The target is an IS3 family transposase from Bacillus: MCELQIQAIIRKKRRSHTGKPSRIFENLLDRQFQNRFFNEAFVTDITYISTSGGFRYVSVIQDLYNNEIVAWKLSKKMTYSLDTIALLKEKRNVYGCILHSDQGYQYTSHDYIKELAHLGIHGSHSRKGNCHDNACIESFFSHFKSECVYLNIFETDNELNERIENYIYFYNYQRFQKKLSHVAPIEYRCQMAA

The starting design is an 86-residue minibinder with four helices: MLEEEAERVASLFDGDEDKKEFAKSGFFALYLEVRDLRRRNYSPRAVRRFRKALRRIYLNFKARGFSDEEFFRFVRKALEILRARR

A model of the two together, with the target as the first chain:
């Protein structure tokens, strides 16, 4: 595809409105991304990875307290955050927490909404066009792609899964963040607990 | 429903089940790229990122045996559908 064809497609993009999600949650974060307590509020999002075997999807859940990546799942299908929520439940007490996402298809589905209600999780959706609510998890994906995904060629799903696990370990235990006073997420949590 | 929209794009490749399944997967990847473009209000930086992503998706389609014309038809149909969404 030549550059002019790409530009023509981009330039023909107009404001259009379609789609009827099953339910839209109120934005429970509403500019309060900072000063969250441990286990109080999580953000979830999904990205994709190109592999030799096709596209793969990575769903992630992040604690807004310290930017820790608490749960993640690799899948061949963009369906579904429910597996990732199950992994979050294994690691954290989720009853009463906020789980924030954008208004993507996977986060407005009946099954998603039903599961949040079942677990006592308060769903939260970003307002349309508001990118500030997701800034931390978007930053994680940016680092993840530039520091792990784009530097490697993945031949098997097992290889990719191991590499993601190793990267998330690095991110949580070793990657210093200025917002956390130049320590990694796990160290930040441990210092504040002490 | 996004799954129904993926099926509409996949129907461009009726008669080739491997291409149909790959096109459905590619539609979801493109959906995420358009979502990211919208999140950034089509800023020049977001547009540059989108172009790079589209080139990577193109290379994935070529590796699976899609012709240039087949990929162009896929993108045009997919973007038509995604433009109709919010």
């Amino acid at each position: 595809m030549c550059e002019l064809q790409i530009q023509a497609i981009i330039r023909k993009k107009r404001r259009s409105h379609t789609g009827k999600p099953s339910r839209i949650f109120e934005n429970l974060l509403d500019r309060q991304f900072q000063n969250r307590f441990f286990n109080e509020a999580f953000v979830t999002d999904i990205t994709y990875i190109s592999t030799s075997g096709g596209f793969r999807y990575v769903s992630v859940i992040q604690d807004l307290y310290n930017n820790e990546i608490v749960a993640w799942k690799l899948s061949k299908k963009m369906t579904y955050s429910l597996d990732t929520i199950a992994l979050l439940k294994e690691k954290r007490n989720v009853y009463g927490c906020i789980l924030h996402s954008d208004q993507g298809y996977q986060y407005t589905s009946h099954d998603y909404i039903k599961e949040l209600a079942h677990l006592g999780i308060h769903g939260s959706h970003s307002r349309k066009g508001n990118c500030h609510d997701n800034a931390c998890i978007e930053s994680f994906f940016s680092h993840f792609k530039s520091e792990c995904v784009y530097l490697n060629i993945f031949e098997t799903d097992n290889e990719l899964n191991e590499r993601i696990e190793n990267y998330i370990y690095f991110y949580n235990y070793q990657r210093f963040q200025k917002k956390l006073s130049h320590v990694a997420p796990i160290e930040y949590r441990c210092q504040m607990a002490a | 429903m996004l799954e129904e929209e993926a099926e509409r794009v996949a129907s461009l490749f009726d008669g080739d089940e491997d291409k149909k399944e790959f096109a459905k997967s590619g539609f979801f990847a493109l959906y995420l790229e358009v979502r990211d473009l919208r999140r950034r209000n089509y800023s020049p930086r977001a547009v540059r990122r989108f172009r790079k992503a589209l080139r990577r998706i193109y290379l994935n389609f070529k590796a699976r045996g899609f012709s240039d014309e087949e990929f162009f038809r896929f993108v045009r149909k997919a973007l038509e559908i995604l433009r109709a969404r919010r």

The site spans the target's N-terminal helix, strands bearing Tyr48, Phe55 and Tyr57, nearby Met78 and Tyr105, and the acidic residues Asp45, Asp102 and Glu138. All structures and changes in binding here come from computation, not measurement.

Round 1 makes Glu33→Tyr and Arg85→Gln in the binder. Glu33 hydrogen-bonds to target Tyr48, while Arg85 grazes target Tyr105. Predicted binding is sharply reduced, so the starting design remains the current lead. No reliable pose emerges, though losing the hydrogen bond may contribute.

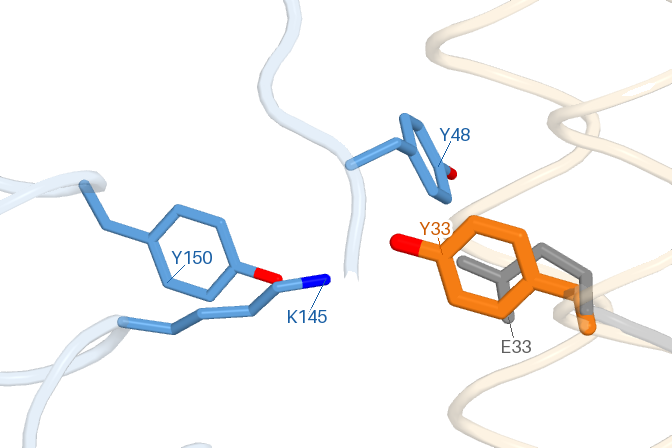
Glu33→Tyr overlaid on the earlier pose near target Tyr48, with the old side chain gray, the new one orange and target residues blue. Only one of the repeated predictions is pictured each time, with dashes for its possible hydrogen bonds; only those that persist from model to model count as bonds in the text.

Round 2 tries Leu32→Tyr and Glu33→Phe. Leu32 nestles among target Ile46, Thr47, Tyr48, Tyr57 and Met78, beside Glu33's hydrogen bond. The pair is predicted to be strongly deleterious. The variant cannot be placed with confidence; perhaps two rings overcrowd this spot.

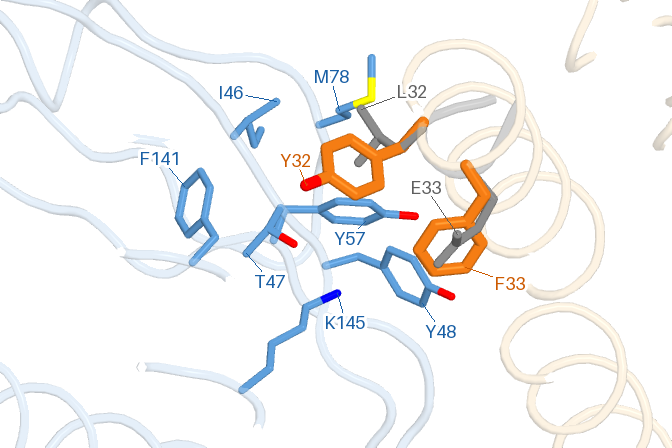
Leu32→Tyr and Glu33→Phe overlaid on the earlier pose near target Tyr48, Tyr57 and Met78.

Round 3 combines Leu32→Ile, in that same pocket, with Arg35→Ile. Arg35 forms salt bridges with target Asp45 and Asp102. Predicted affinity decreases steeply. The pose is again uncertain, but isoleucine cannot supply the charge those acids probably favor.

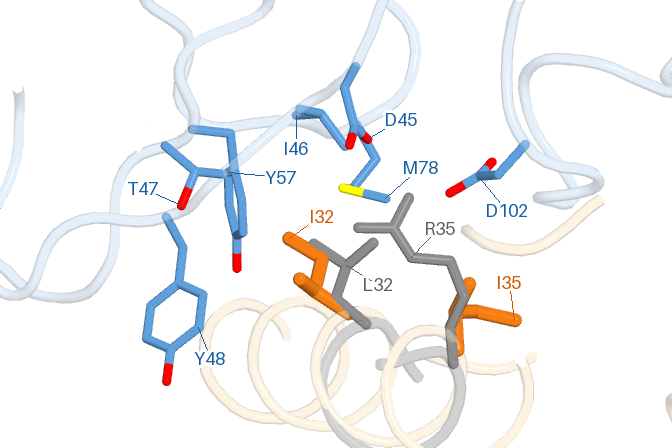
Leu32→Ile and Arg35→Ile with target Asp45, Tyr48 and Asp102.

Round 4 brings Arg40→Gly and Asn60→Gln. Arg40 pairs with target Glu138, and Asn60, on helix 3, rests against target Phe55. Predicted binding is improved, making this the current lead. Gly40 has no lasting contact, but Gln60 keeps Phe55 and reaches target Ser50 and the Thr51 backbone. Its extra length may allow that backbone hydrogen bond, though either mutation could be responsible for the gain.

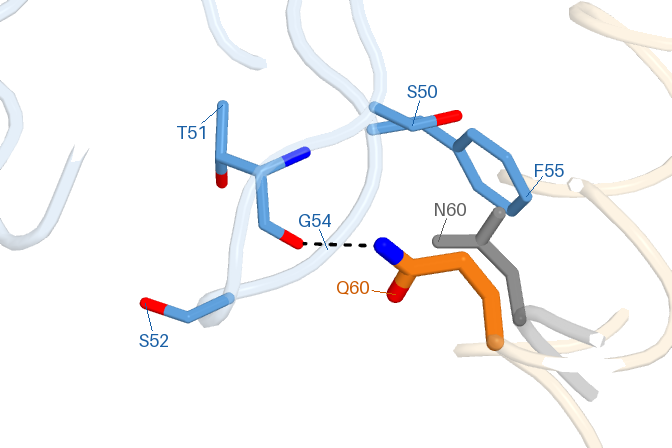
Asn60→Gln with target Ser50, Thr51 and Phe55.

Round 5 tests Phe28→Tyr and Arg56→Glu. Phe28 lies against target Tyr57 and Met78, and Arg56 hydrogen-bonds to target Tyr150. Together they are predicted to stabilize the complex, and both carry forward. Tyr28 keeps the same partners, Glu56 finds no steady one, and binder Leu2 and Glu5 pick up target Met78 and Tyr105, respectively. Helix 1 may be settling more snugly.

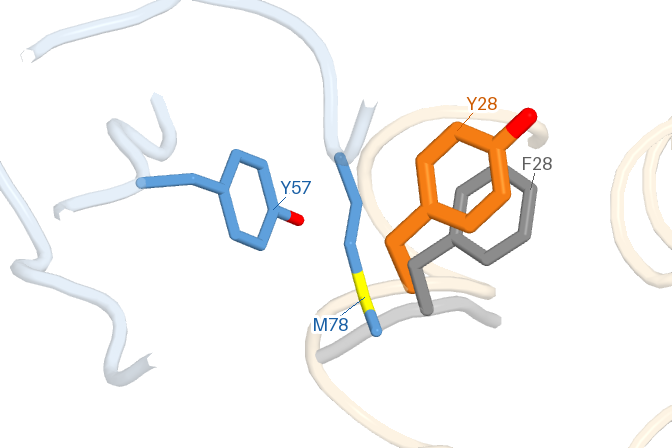
Phe28→Tyr with target Tyr57 and Met78.

Round 6 makes Ser25→Ala and Val47→Arg. Ser25's backbone hydrogen-bonds to target Tyr57, while Val47 has no consistent partner in the current lead. The mutations are predicted to weaken binding. Ala25 keeps its bond, but binder Ala29 and Arg64 lose theirs. Arg47 sits near target Arg11, suggesting repulsion.

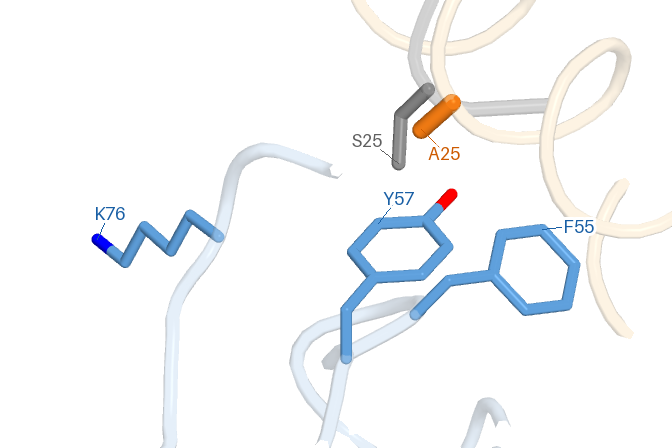
Ser25→Ala with target Phe55 and Tyr57.

Round 7 pairs Glu33→Ile, beside target Tyr48, with Arg39→Glu. Arg39 bridges target Asp45, Asp102 and Glu138. Predicted binding is greatly reduced. Ile33 touches Tyr48 without a hydrogen bond, and Glu39 puts negative charge near Asp102, likely turning attraction into repulsion.

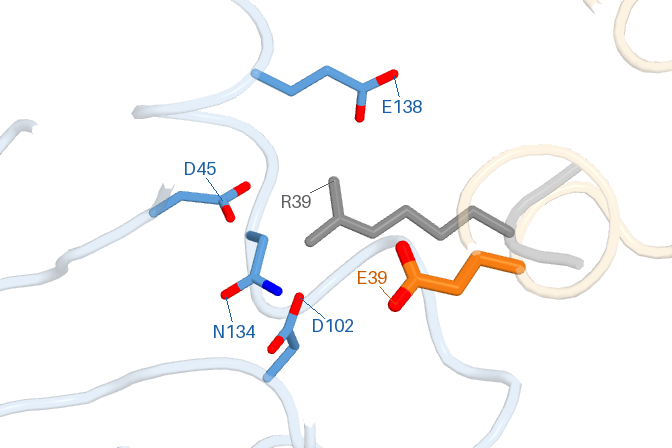
Arg39→Glu with target Asp45, Asp102 and Glu138.

Round 8 tries Leu54→Met and Ala84→Leu. Leu54 only brushes target Ile6, and Ala84 has no regular contact. The result is predicted to be roughly neutral, and the current lead stays. Neither new side chain engages the target, which may be why little changes.

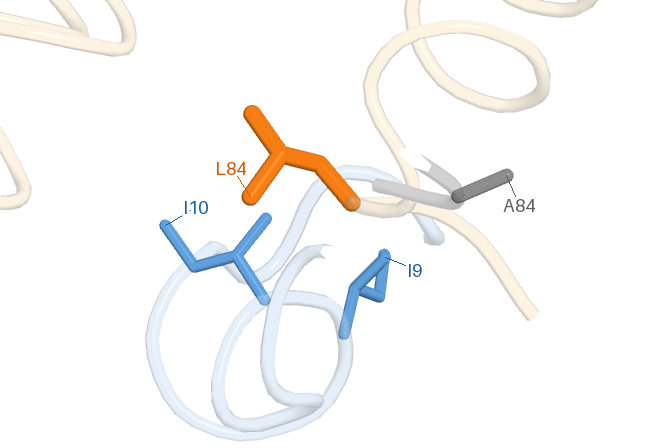
Ala84→Leu near target Ile9 and Ile10, with the old binder overlaid on the new pose.

Round 9 introduces Glu5→Met and Arg83→Lys. Glu5 leans on target Tyr105, while Arg83 skims target Ala8 and Ile9. Predicted binding is essentially unchanged, and neither is kept. The pose shifts, with Met5 still on Tyr105 and Lys83 free, suggesting that these positions are fairly tolerant.

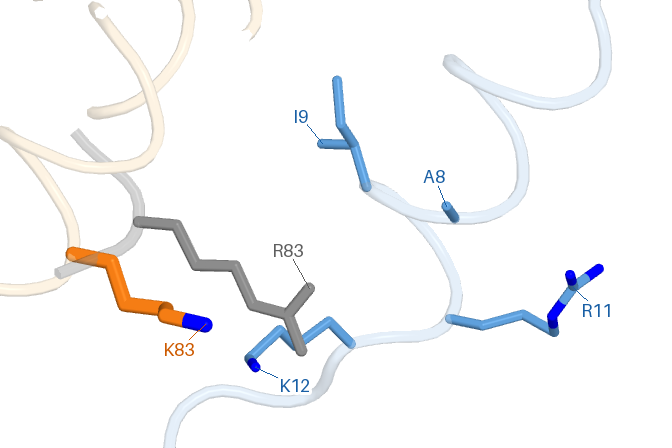
Arg83→Lys with target Ala8, Ile9 and Lys12.

Round 10 makes Leu59→Arg and Arg86→Gln. Leu59 has no steady partner, and the terminal Arg86 lies near target Lys128. Predicted affinity increases, and this becomes the current lead. Gln86 settles against target Arg15, and binder Glu56 gains a hydrogen bond to target Ser50. Relief of charge repulsion is plausible, though Arg59 could help indirectly without engaging the target.

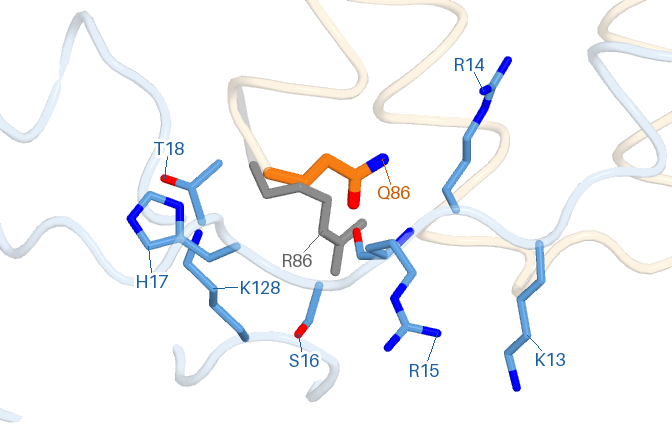
Arg86→Gln with target Arg15 and Lys128.

Round 11 tests Phe22→Thr and Leu54→Pro, whose original side chains meet target Phe55 and Ile6, respectively. This is predicted to destabilize the complex severely. Thr22 loses Phe55, Pro54 hardly reaches Ile6, and contacts rearrange elsewhere. Proline probably distorts helix 3, compounding the loss of aromatic packing.

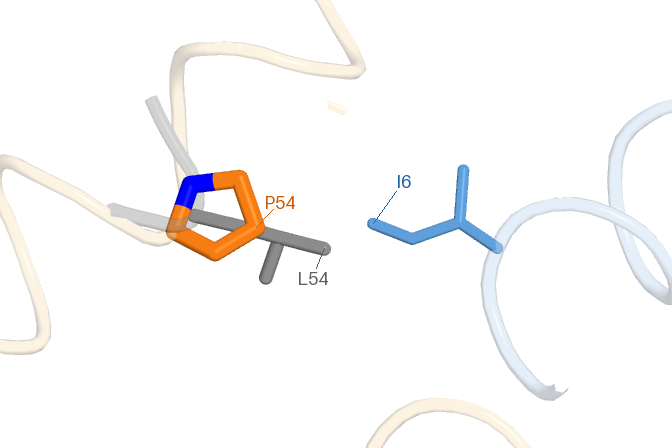
Leu54→Pro with target Ile6.

Round 12 combines Tyr28→Phe with Ile57→Met. Binder Tyr28 touches target Tyr57 and Met78, and binder Ile57 touches target Phe55. Predicted binding is reduced. Both replacements keep those partners, so the contacts leave the decline unexplained.

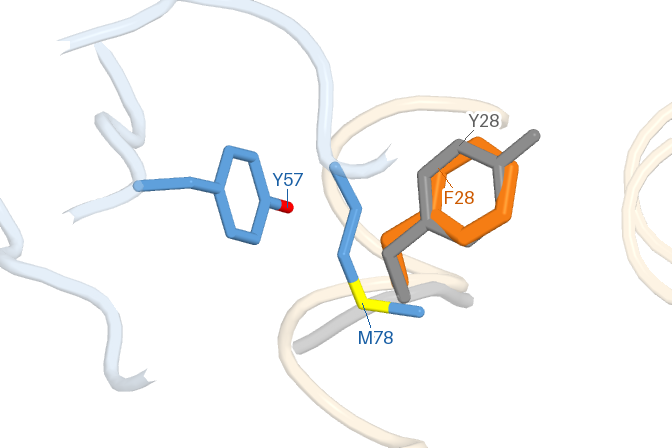
Tyr28→Phe with target Tyr57 and Met78.

Round 13 puts Ser25→Ala and Tyr28→Phe together, at positions that both contact target Tyr57. The combination is predicted to weaken binding greatly. Contacts stay the same and offer no explanation. Each mutation removes a hydroxyl and appeared in an earlier setback, hinting that these groups matter, though neither is tested alone.

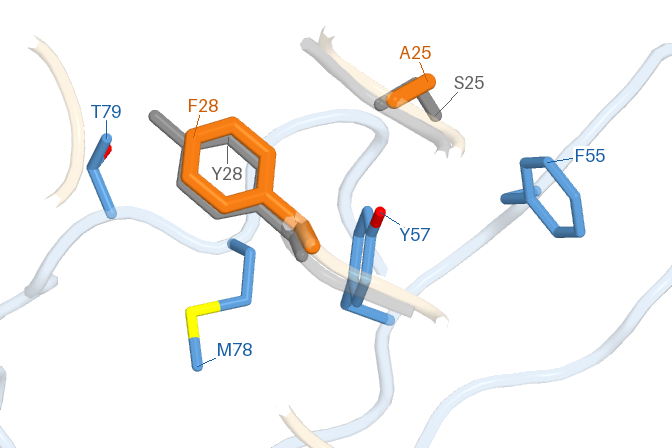
Tyr28→Phe and Ser25→Ala with target Phe55, Tyr57 and Met78.

Round 14 makes Tyr31→Val and Arg35→Phe. Tyr31 rests on target Met78, while Arg35 bridges target Asp45 and Asp102 and hydrogen-bonds to the Ile46 backbone. Predicted affinity decreases sharply. Val31 retains Met78 and Phe35 lies along target Asp102 to Gly104, but Arg35's polar bonds are gone, and binder Arg39 also loses Asp45. A ring seems a poor substitute for charge here.

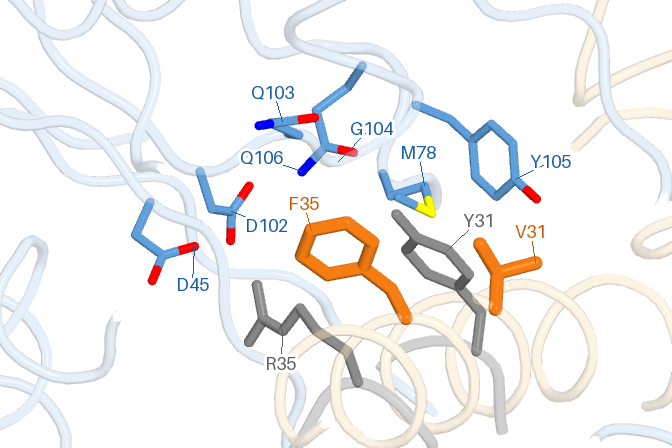
Arg35→Phe and Tyr31→Val with target Asp45, Met78 and Asp102.

Round 15 tries Tyr42→Trp and Gln60→Phe. Tyr42, in a loop, grazes target Ile10; Gln60 hydrogen-bonds to target Ser50 and the Thr51 backbone. The pair is predicted to be deleterious. Trp42 meets target Ile10 and Arg11, and Phe60 covers target Ser50 to Ser52, but this packing apparently fails to repay the lost hydrogen bonds.

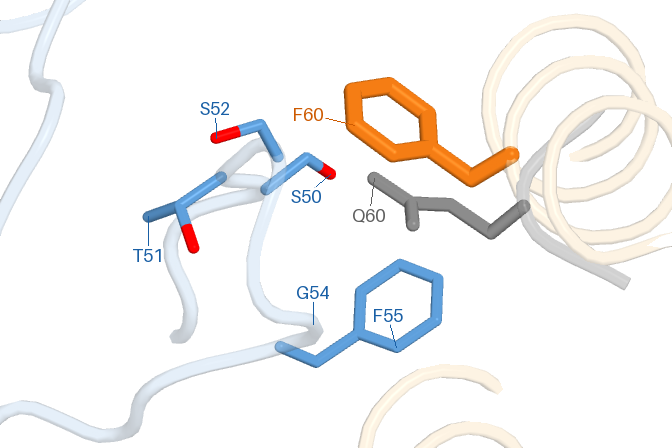
Gln60→Phe with target Ser50, Thr51 and Ser52.

Round 16 pairs Gln60→Tyr, at that same hydrogen-bonding position, with Phe71→Tyr. Phe71 sits against target Met1. Predicted affinity decreases. Tyr71 loses its contact, and Tyr60 packs much as phenylalanine did. With either ring, binder Glu56 also loses its bond to target Ser50, suggesting that glutamine supports a small polar network.

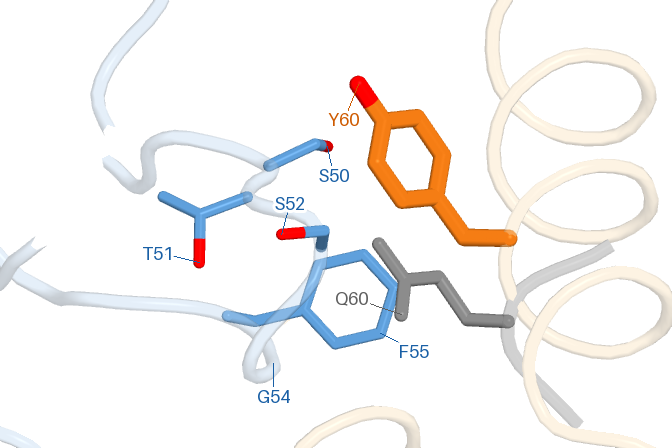
Gln60→Tyr with target Ser50, Thr51 and Ser52.

The best design comes from round 10 and carries Phe28→Tyr, Arg40→Gly, Arg56→Glu, Leu59→Arg, Asn60→Gln and Arg86→Gln. Its predicted binding is greatly improved over the start, and its interface is modelled with confidence.

Its sequence is: MLEEEAERVASLFDGDEDKKEFAKSGFYALYLEVRDLRRGNYSPRAVRRFRKALREIYRQFKARGFSDEEFFRFVRKALEILRARQ

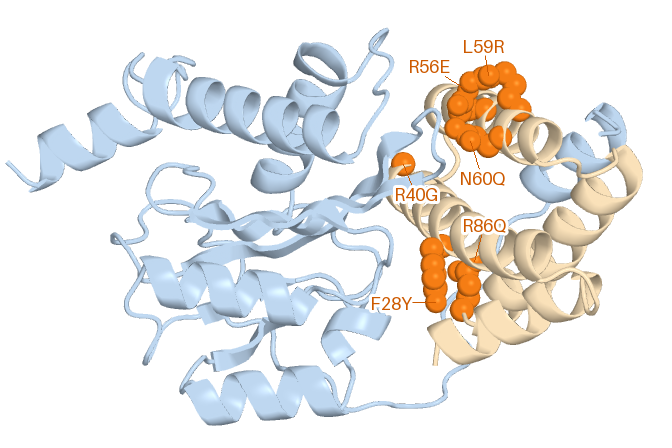
The final complex, with the target pale blue, the binder pale orange and mutated side chains as orange spheres.

The predictions favor a binder anchored by helix 2. Arg35 and Arg39 supply positive charge to the target's acidic cluster, Leu32 fits among target Tyr48, Tyr57 and Met78, and Glu33 hydrogen-bonds to that Tyr48. Hydroxyl-bearing Ser25 and Tyr28 appear preferable, for unclear reasons. Around target Phe55, the favored binder offers hydrophobic Phe22 and Ile57, plus a glutamine at 60 that can bond to target Ser50 and Thr51. A neutral residue at binder position 86 seems to suit its basic surroundings.

Because the mutations came in pairs, these individual preferences are inferences. On the binder, the predictions argue against removing the charges at 33, 35 and 39, putting rings at 32 or 60, placing proline within helix 3, and bringing positive charge close to the target's Arg11 or Lys128.